Tuning a minibinder against an MSS4 homolog

The starting design was a 66-residue minibinder that lay edge to edge with a strand of its target, a guanine nucleotide exchange factor MSS4 homolog from winged insects (Pterygota). All structures here were computed, and every effect on binding comes from a calculation rather than an experiment.

Target sequence: MINLQDVVEEGKNKVSVFCSRCPSKILNSKSASYKSIQMSLPYLHKKGDNESQAEELTDFWEVLDMYTFENMGFSNTMDDKKYLICADCEMGPLGWHDLTTKVNYVALSRVKHNEDVAKK

Starting binder: PIKVVRRIPRKDVRSVEIYGKLVVLYLQNGEIIEYVLSPENLESVRRLLKSFDDNEVVFLFEDELN

Structure prediction before any mutation:
Amino acid sequence: MINLQDVVEEGKNKVSVFCSRCPSKILNSKSASYKSIQMSLPYLHKKGDNESQAEELTDFWEVLDMYTFENMGFSNTMDDKKYLICADCEMGPLGWHDLTTKVNYVALSRVKHNEDVAKK
Amino acid sequence: PIKVVRRIPRKDVRSVEIYGKLVVLYLQNGEIIEYVLSPENLESVRRLLKSFDDNEVVFLFEDELN
Repeated sequence: MINLQDVVEEGKNKVSVFCSRCPSKILNSKSASYKSIQMSLPYLHKKGDNESQAEELTDFWEVLDMYTFENMGFSNTMDDKKYLICADCEMGPLGWHDLTTKVNYVALSRVKHNEDVAKK
Repeated sequence: PIKVVRRIPRKDVRSVEIYGKLVVLYLQNGEIIEYVLSPENLESVRRLLKSFDDNEVVFLFEDELN
């Protein structure tokens, strides 16, 4: 369970965001806005594996411009969205990209929040 | 060390385009896959592309090392 006060400051991500399974950096600090919205996402799996089960998630980093990401893959779906996957290890869905609004949402529960190594 | 990002056979990739940080794969089946990449990963992508002919389409993130 993520303590929001540890990761949100002034509505934005306080620290950098990394893939939960590998060292890939996804977002720099202060580059995304916290949003509480409900979305059902398939459980985390490697792209190409079968996963039919999903869970409801509510805490997301909103990213308006895809160019804000440090590393991110965009995997097509049959629906009105693309799934976000780690560009390095392809674990996902980390979140989704809305094809209508072009806005991106990264689930807080599917990523790690750490200071950059050089800062510590 | 070779970084395995995604396994797409080279024959399945029609073309690759790079726009700043964005790498766009056009697959033979008409599928389009997009990546936004860090400078380090972009350098790896550009290095792979320089090793291919104009008429050969190869995806930069596929390595069959195992």

The binder's third strand paired with the target's, E34 joining backbones with target F74 and V36 with target M72. Just beyond it, binder S38 bonded to target E70 and N71, while binder K21 and L22 sat by the target's short helix at Y67. Each round made changes to the binder that ranked best so far, the incumbent.

The first round combined V4A and K21R. V4, in the first helix, grazed target D88, while K21, in a loop, hydrogen bonded to the backbone of target Y67 and F69. The variant's predicted affinity came out ahead, and it became the incumbent. A4 made no steady contact, but R21 also reached the backbone of E70 and packed on Y67. Arginine's branched tip suits a cluster of carbonyls, though V4A may have contributed, and binder R6 also lost an unfavorable brush with target K47.

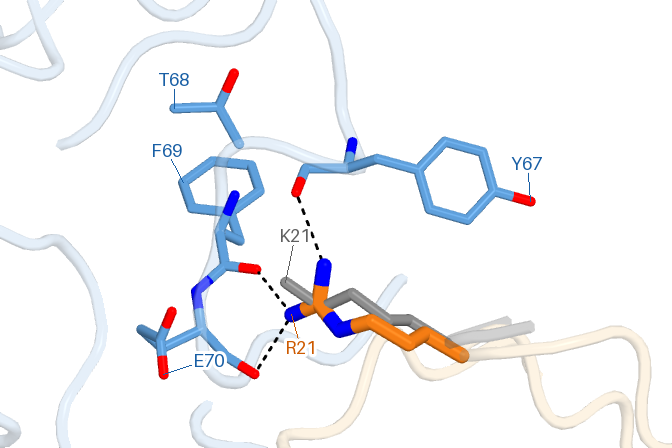
K21R beside target Y67, T68, F69 and E70, with the old side chain gray, the new one orange and the target blue. In every panel, a dashed line is a polar contact in that particular model; the text follows the consensus of the predictions, so the two can differ.

Next came R21K, I33V and L37W. R21 held those backbone bonds, I33 in the third strand skimmed target F74, and loop residue L37 lay lightly against target E70, N71 and A87. With these changes, the binder was expected to bind far less tightly. No reliable pose emerged. Lysine had sat comfortably in the starting design, so its return alone seems an unlikely explanation.

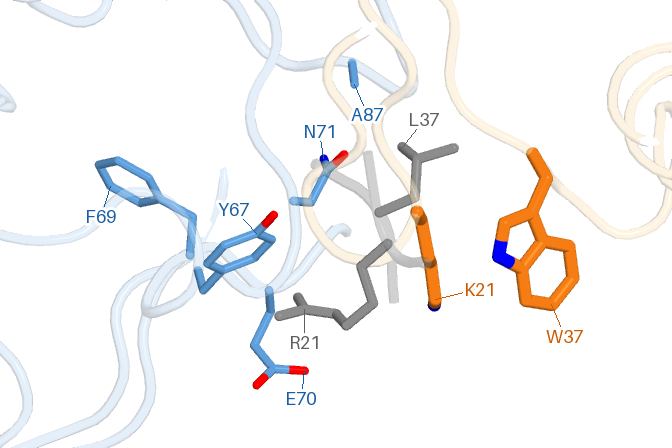
R21K and L37W near target Y67, F69, E70, N71 and A87.

R21M, I32L and L37I revisited two of those sites and added I32, whose backbone bonded to target N76. Edited this way, the binder was predicted to bind much less strongly, and it could not be placed with confidence. Methionine cannot donate arginine's hydrogen bonds, which is one plausible cost.

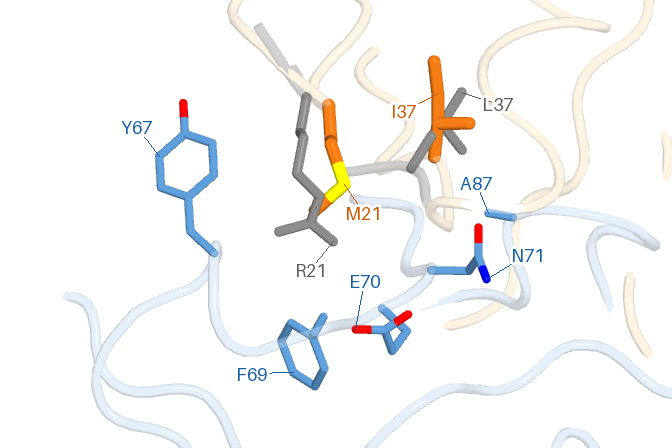
R21M and L37I overlaid on the incumbent's pose, near target Y67, F69, E70, N71 and A87.

The fourth round tried I33V, Y35F and L37K. Between the two lightly engaged residues, Y35 packed on target G73 and A87 and hydrogen bonded to E90. The variant bound far worse in the model, with no dependable pose. Phenylalanine lacks the hydroxyl for that bond, but its share of the loss is unknown.

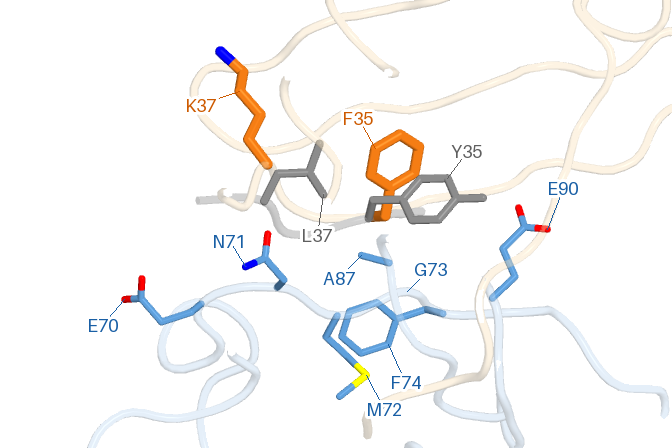
Y35F and L37K overlaid on the incumbent's pose, near target E70, N71, G73, A87 and E90.

I2L, R6E and L37V followed. I2, near the N-terminus, had no steady contact, R6 in the first helix only brushed target E90, and L37 was peripheral. Predicted affinity came out even, so the incumbent stayed. L2 packed on target A87 and binder A4 joined backbones with target D88, while E6 touched nothing steadily and V37 grazed E70 and N71. Position 6 apparently did not need its positive charge.

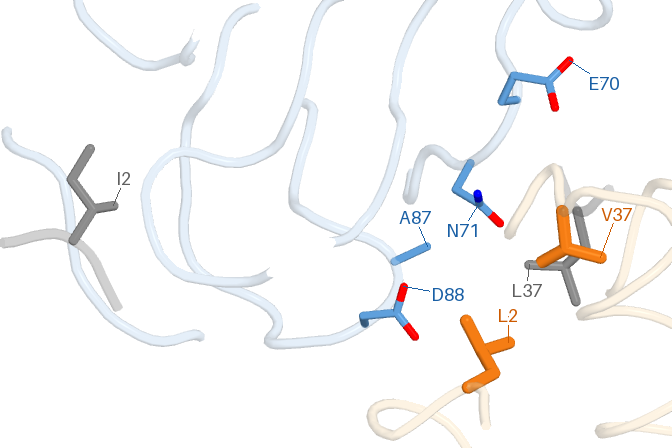
I2L and L37V near target E70, N71, A87 and D88, with the old binder overlaid on the new pose.

Round six brought V5M, R21E and I33M. V5 in the first helix had no lasting partner, R21 gripped the target backbone, and I33 skimmed target F74. The binder was expected to bind far less tightly, and its position became uncertain. Glutamate at 21 would face carbonyl oxygens with a negative charge and no hydrogen to donate, a likely mismatch.

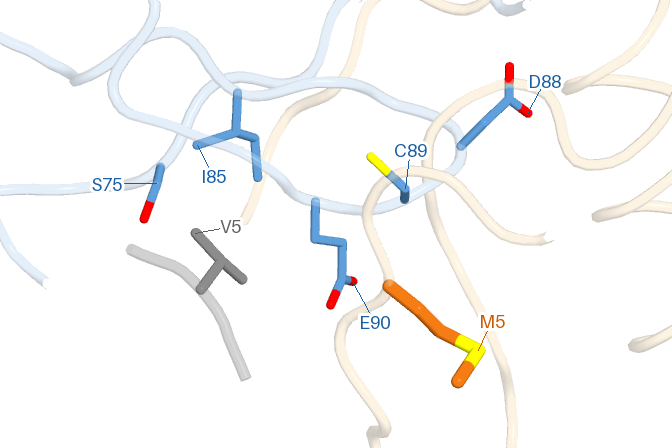
V5M overlaid on the incumbent's pose, near target S75, I85, D88, C89 and E90.

L22E, I32V and S38K each altered a contact residue. L22 in the second strand packed on target M66 and Y67, I32 bonded to N76, and S38 bonded to E70 and N71. The prediction was for much weaker binding, without a trustworthy pose. A charge against a greasy patch, or a long lysine in serine's place, could each be responsible.

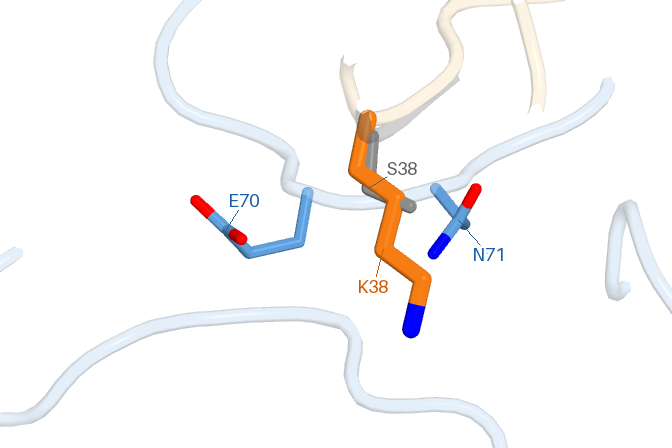
S38K beside target E70 and N71.

Then came R21S, E34D and L37M. Besides R21 and the peripheral L37, this involved E34, which paired with and packed on target F74 and formed a salt bridge to K82. The modelled variant bound far worse and found no convincing placement. Serine and aspartate are both shorter than the residues they replaced, so lost reach may have mattered.

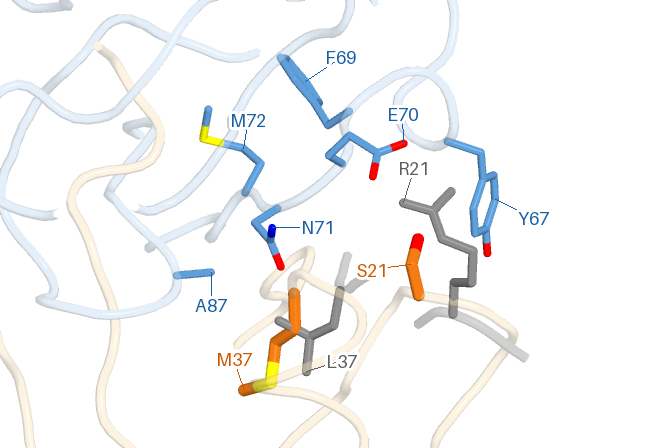
R21S and L37M overlaid on the incumbent's pose, near target Y67, F69, E70, N71 and A87.

The ninth round combined A4Q, L22A and L37W. A4 had no steady partner, L22 rested on target M66 and Y67, and L37 grazed E70, N71 and A87. Computed affinity fell far behind, with no credible pose. Alanine would cover less of the target's helix, and tryptophan might crowd position 37, but neither was tried alone.

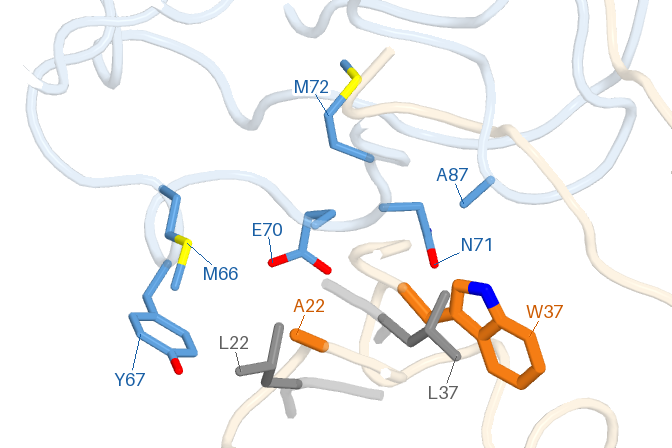
L22A and L37W overlaid on the incumbent's pose, near target M66, Y67, E70, N71 and A87.

E34V and Y35W changed neighbors in the pairing strand, which reached target K82 and E90 respectively. The binder was expected to bind far less tightly. V34 kept the backbone bond and packing with F74 but lost the salt bridge, while W35 kept A87 but lost G73 and E90. Strand pairing alone was apparently insufficient without the side chains' other contacts.

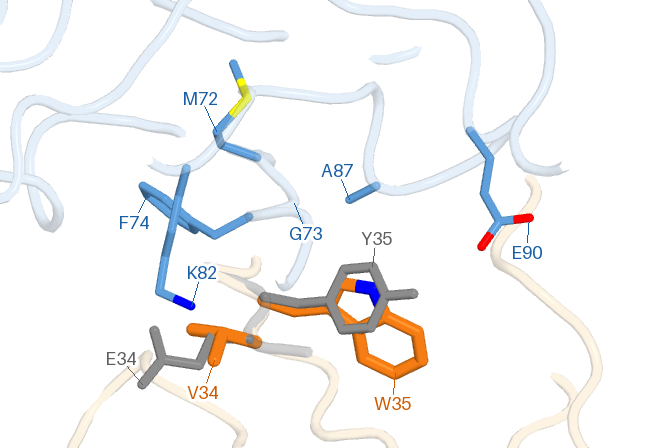
E34V and Y35W near target M72, G73, F74, K82, A87 and E90.

A4V, R6M and R21L came next, replacing two helix residues that made little or no contact and the arginine that bonded to the target backbone. This binder was predicted to bind much less strongly, and no firm pose was found. Valine was original and position 6 had tolerated glutamate, so suspicion falls on leucine, which cannot bond to carbonyls.

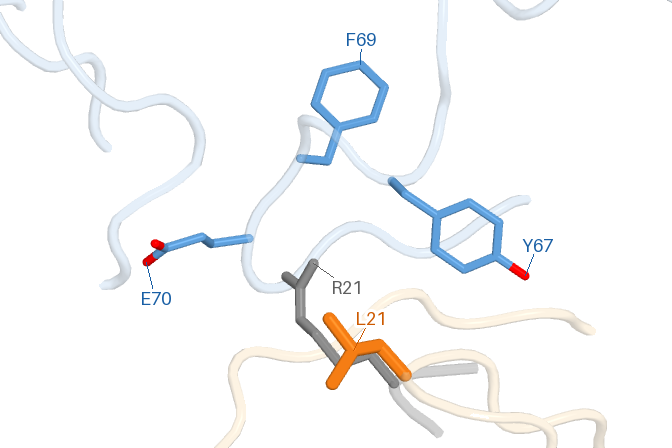
R21L beside target Y67, F69 and E70.

Round twelve paired P1A, at a terminus with no steady contact, with E34R, at the salt bridge to target K82. The variant bound far worse in the prediction and had no reliable pose. Arginine would put like charges together. Both this and the aspartate and valine rounds fit a preference for glutamate, though each included other changes.

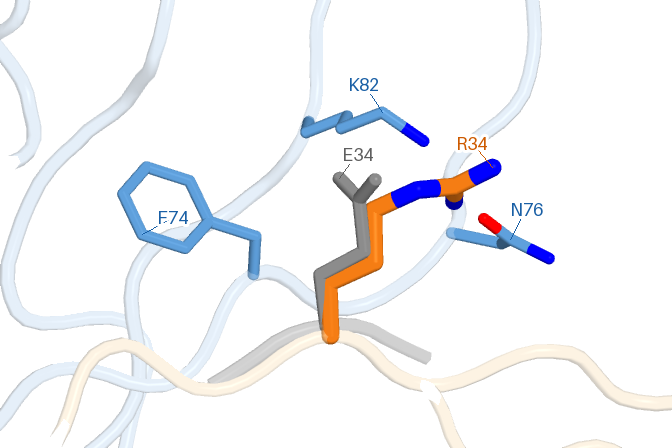
E34R near target F74, N76 and K82.

K3A, R7N and L60D followed. K3 in the first helix and L60 in the fourth strand had no steady contacts, and R7 barely met target E90. Predicted affinity came out ahead, and all three changes entered the incumbent. A3 grazed target A87 and D88, while N7 and D60 stayed clear. A smaller residue at 3 may let the helix approach, but the contacts do not really explain the gain.

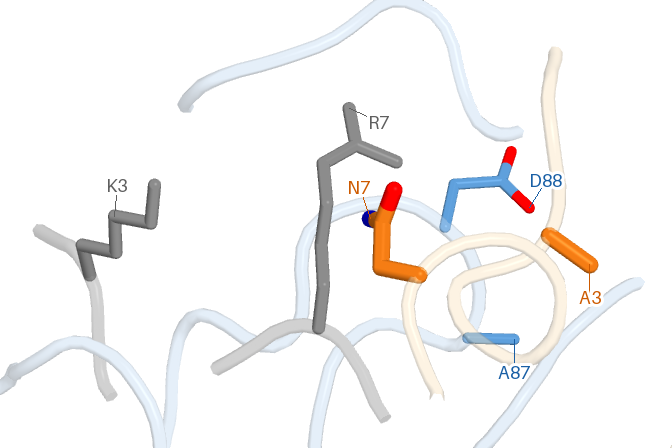
K3A and R7N near target A87 and D88, with the old binder overlaid on the new pose.

The next round tried P1G and N41K. P1 now packed on target D88, and N41 in the second helix hydrogen bonded to target N71 and D88. The binder was expected to bind about as tightly, leaving the incumbent in place. K41 packed on both partners and formed a salt bridge with D88, while G1 barely reached it. The bridge may simply have replaced what was lost.

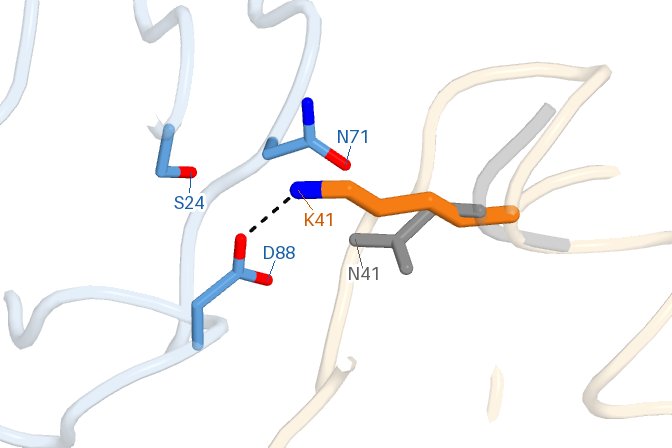
N41K near target S24, N71 and D88.

N41K returned with L37V and S51R. N41 bonded to target N71 and D88, L37 was peripheral, and S51 in the second helix had no steady partner. The binder was predicted to bind less strongly. The D88 salt bridge formed again and R51 stayed clear, but binder I33 lost its packing on target K47, as did V36 on Y67. Since N41K and L37V had each appeared in neutral rounds, their combination or S51R may have been the cost.

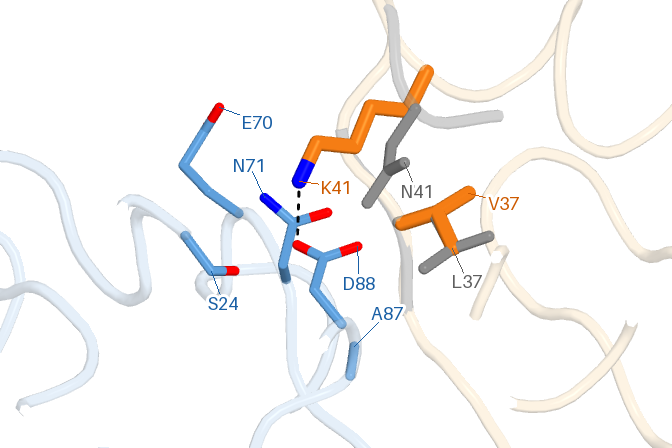
N41K and L37V near target S24, E70, N71, A87 and D88.

Y35W and S38P were tried together. Y35 packed on target A87, and S38 made backbone hydrogen bonds with E70 and N71. The modelled variant bound far worse. W35 still rested on A87, but P38 merely packed on N71, and binder L22, I32 and V36 each lost contacts. Proline has no backbone NH to donate, which probably loosened this end of the pairing.

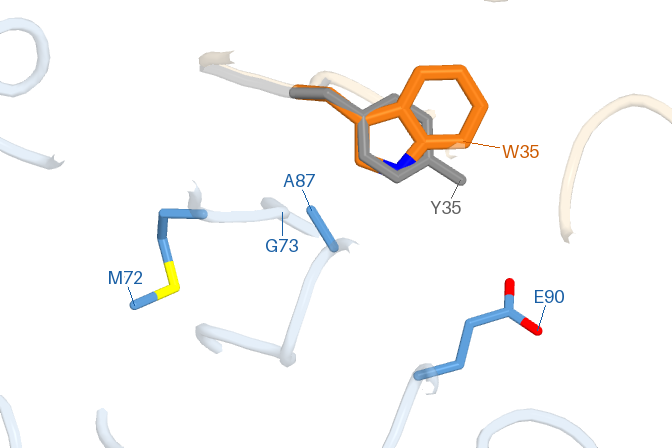
Y35W near target M72, G73, A87 and E90.

Then came I2L, G20R and D53Y, all in loops. I2 brushed target D88, while G20 and D53 had no steady contacts. Computed affinity came out ahead, and this variant took over as incumbent. L2 still only brushed D88 and the other two stayed clear, but binder A3 gained a backbone bond to D88, even as L22 eased off target M66 and Y67. The benefit may be indirect and cannot be assigned to one change.

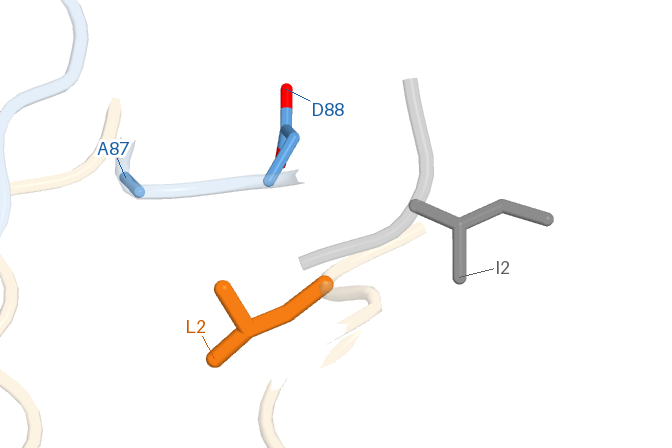
I2L beside target A87 and D88.

L22F and Y35W enlarged two side chains. L22 now barely reached target M66 and Y67, and Y35 packed on A87 and bonded to E90. The binder was expected to bind about as tightly, so neither change was kept. F22 restored packing on the helix and W35 kept A87, but bonds to target E90, D88 and N76 were lost. Gains and losses may have cancelled, and tryptophan at 35 was evidently tolerable in this setting.

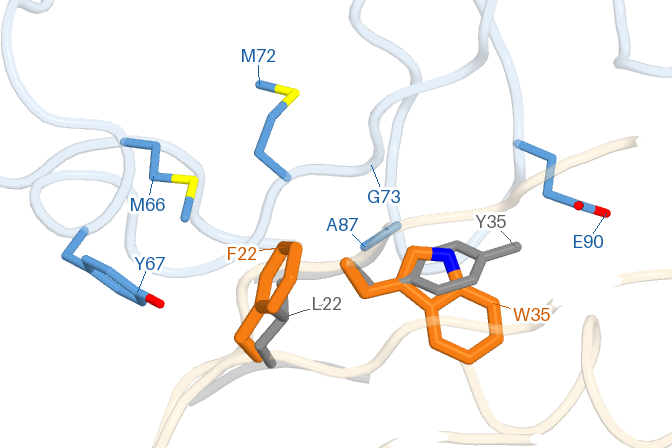
L22F and Y35W near target M66, Y67, M72, G73, A87 and E90.

The best design overall came from round seventeen and carried I2L, K3A, V4A, R7N, G20R, K21R, D53Y and L60D. It was predicted to bind far better than the start, with a confidently modelled interface.

Final binder: PLAAVRNIPRKDVRSVEIYRRLVVLYLQNGEIIEYVLSPENLESVRRLLKSFYDNEVVFDFEDELN

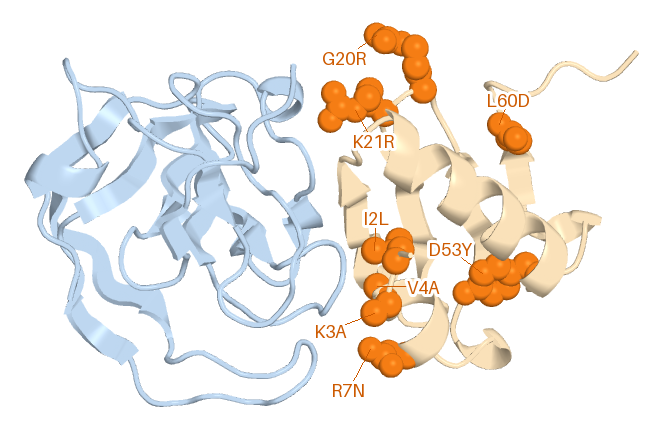
The final complex, with the target pale blue, the binder pale orange and the side chains that differ from the start as orange spheres.

For this target, the predictions favor an intact strand pairing, with the backbones of binder I32, E34, V36 and S38 bonded to target N76, F74, M72 and E70. Along it they favor glutamate at 34 for target K82, tyrosine at 35 for A87 and E90, and a hydrophobic residue at 36, where valine was never varied, for M66, Y67, F69 and F74. In the final model, binder E31 and I33 also engaged target K47.

On the flanks, they favor arginine at 21 for the target backbone at Y67, F69 and E70, a sizeable hydrophobic residue at 22, a polar partner for target N71 and D88 at 41, and perhaps small residues at 3 and 4. They argue against proline or lysine at 38, shortening or removing the acid at 34, acidic or greasy residues at 21, and tryptophan at 37. Because changes always came in groups, each preference remains an inference.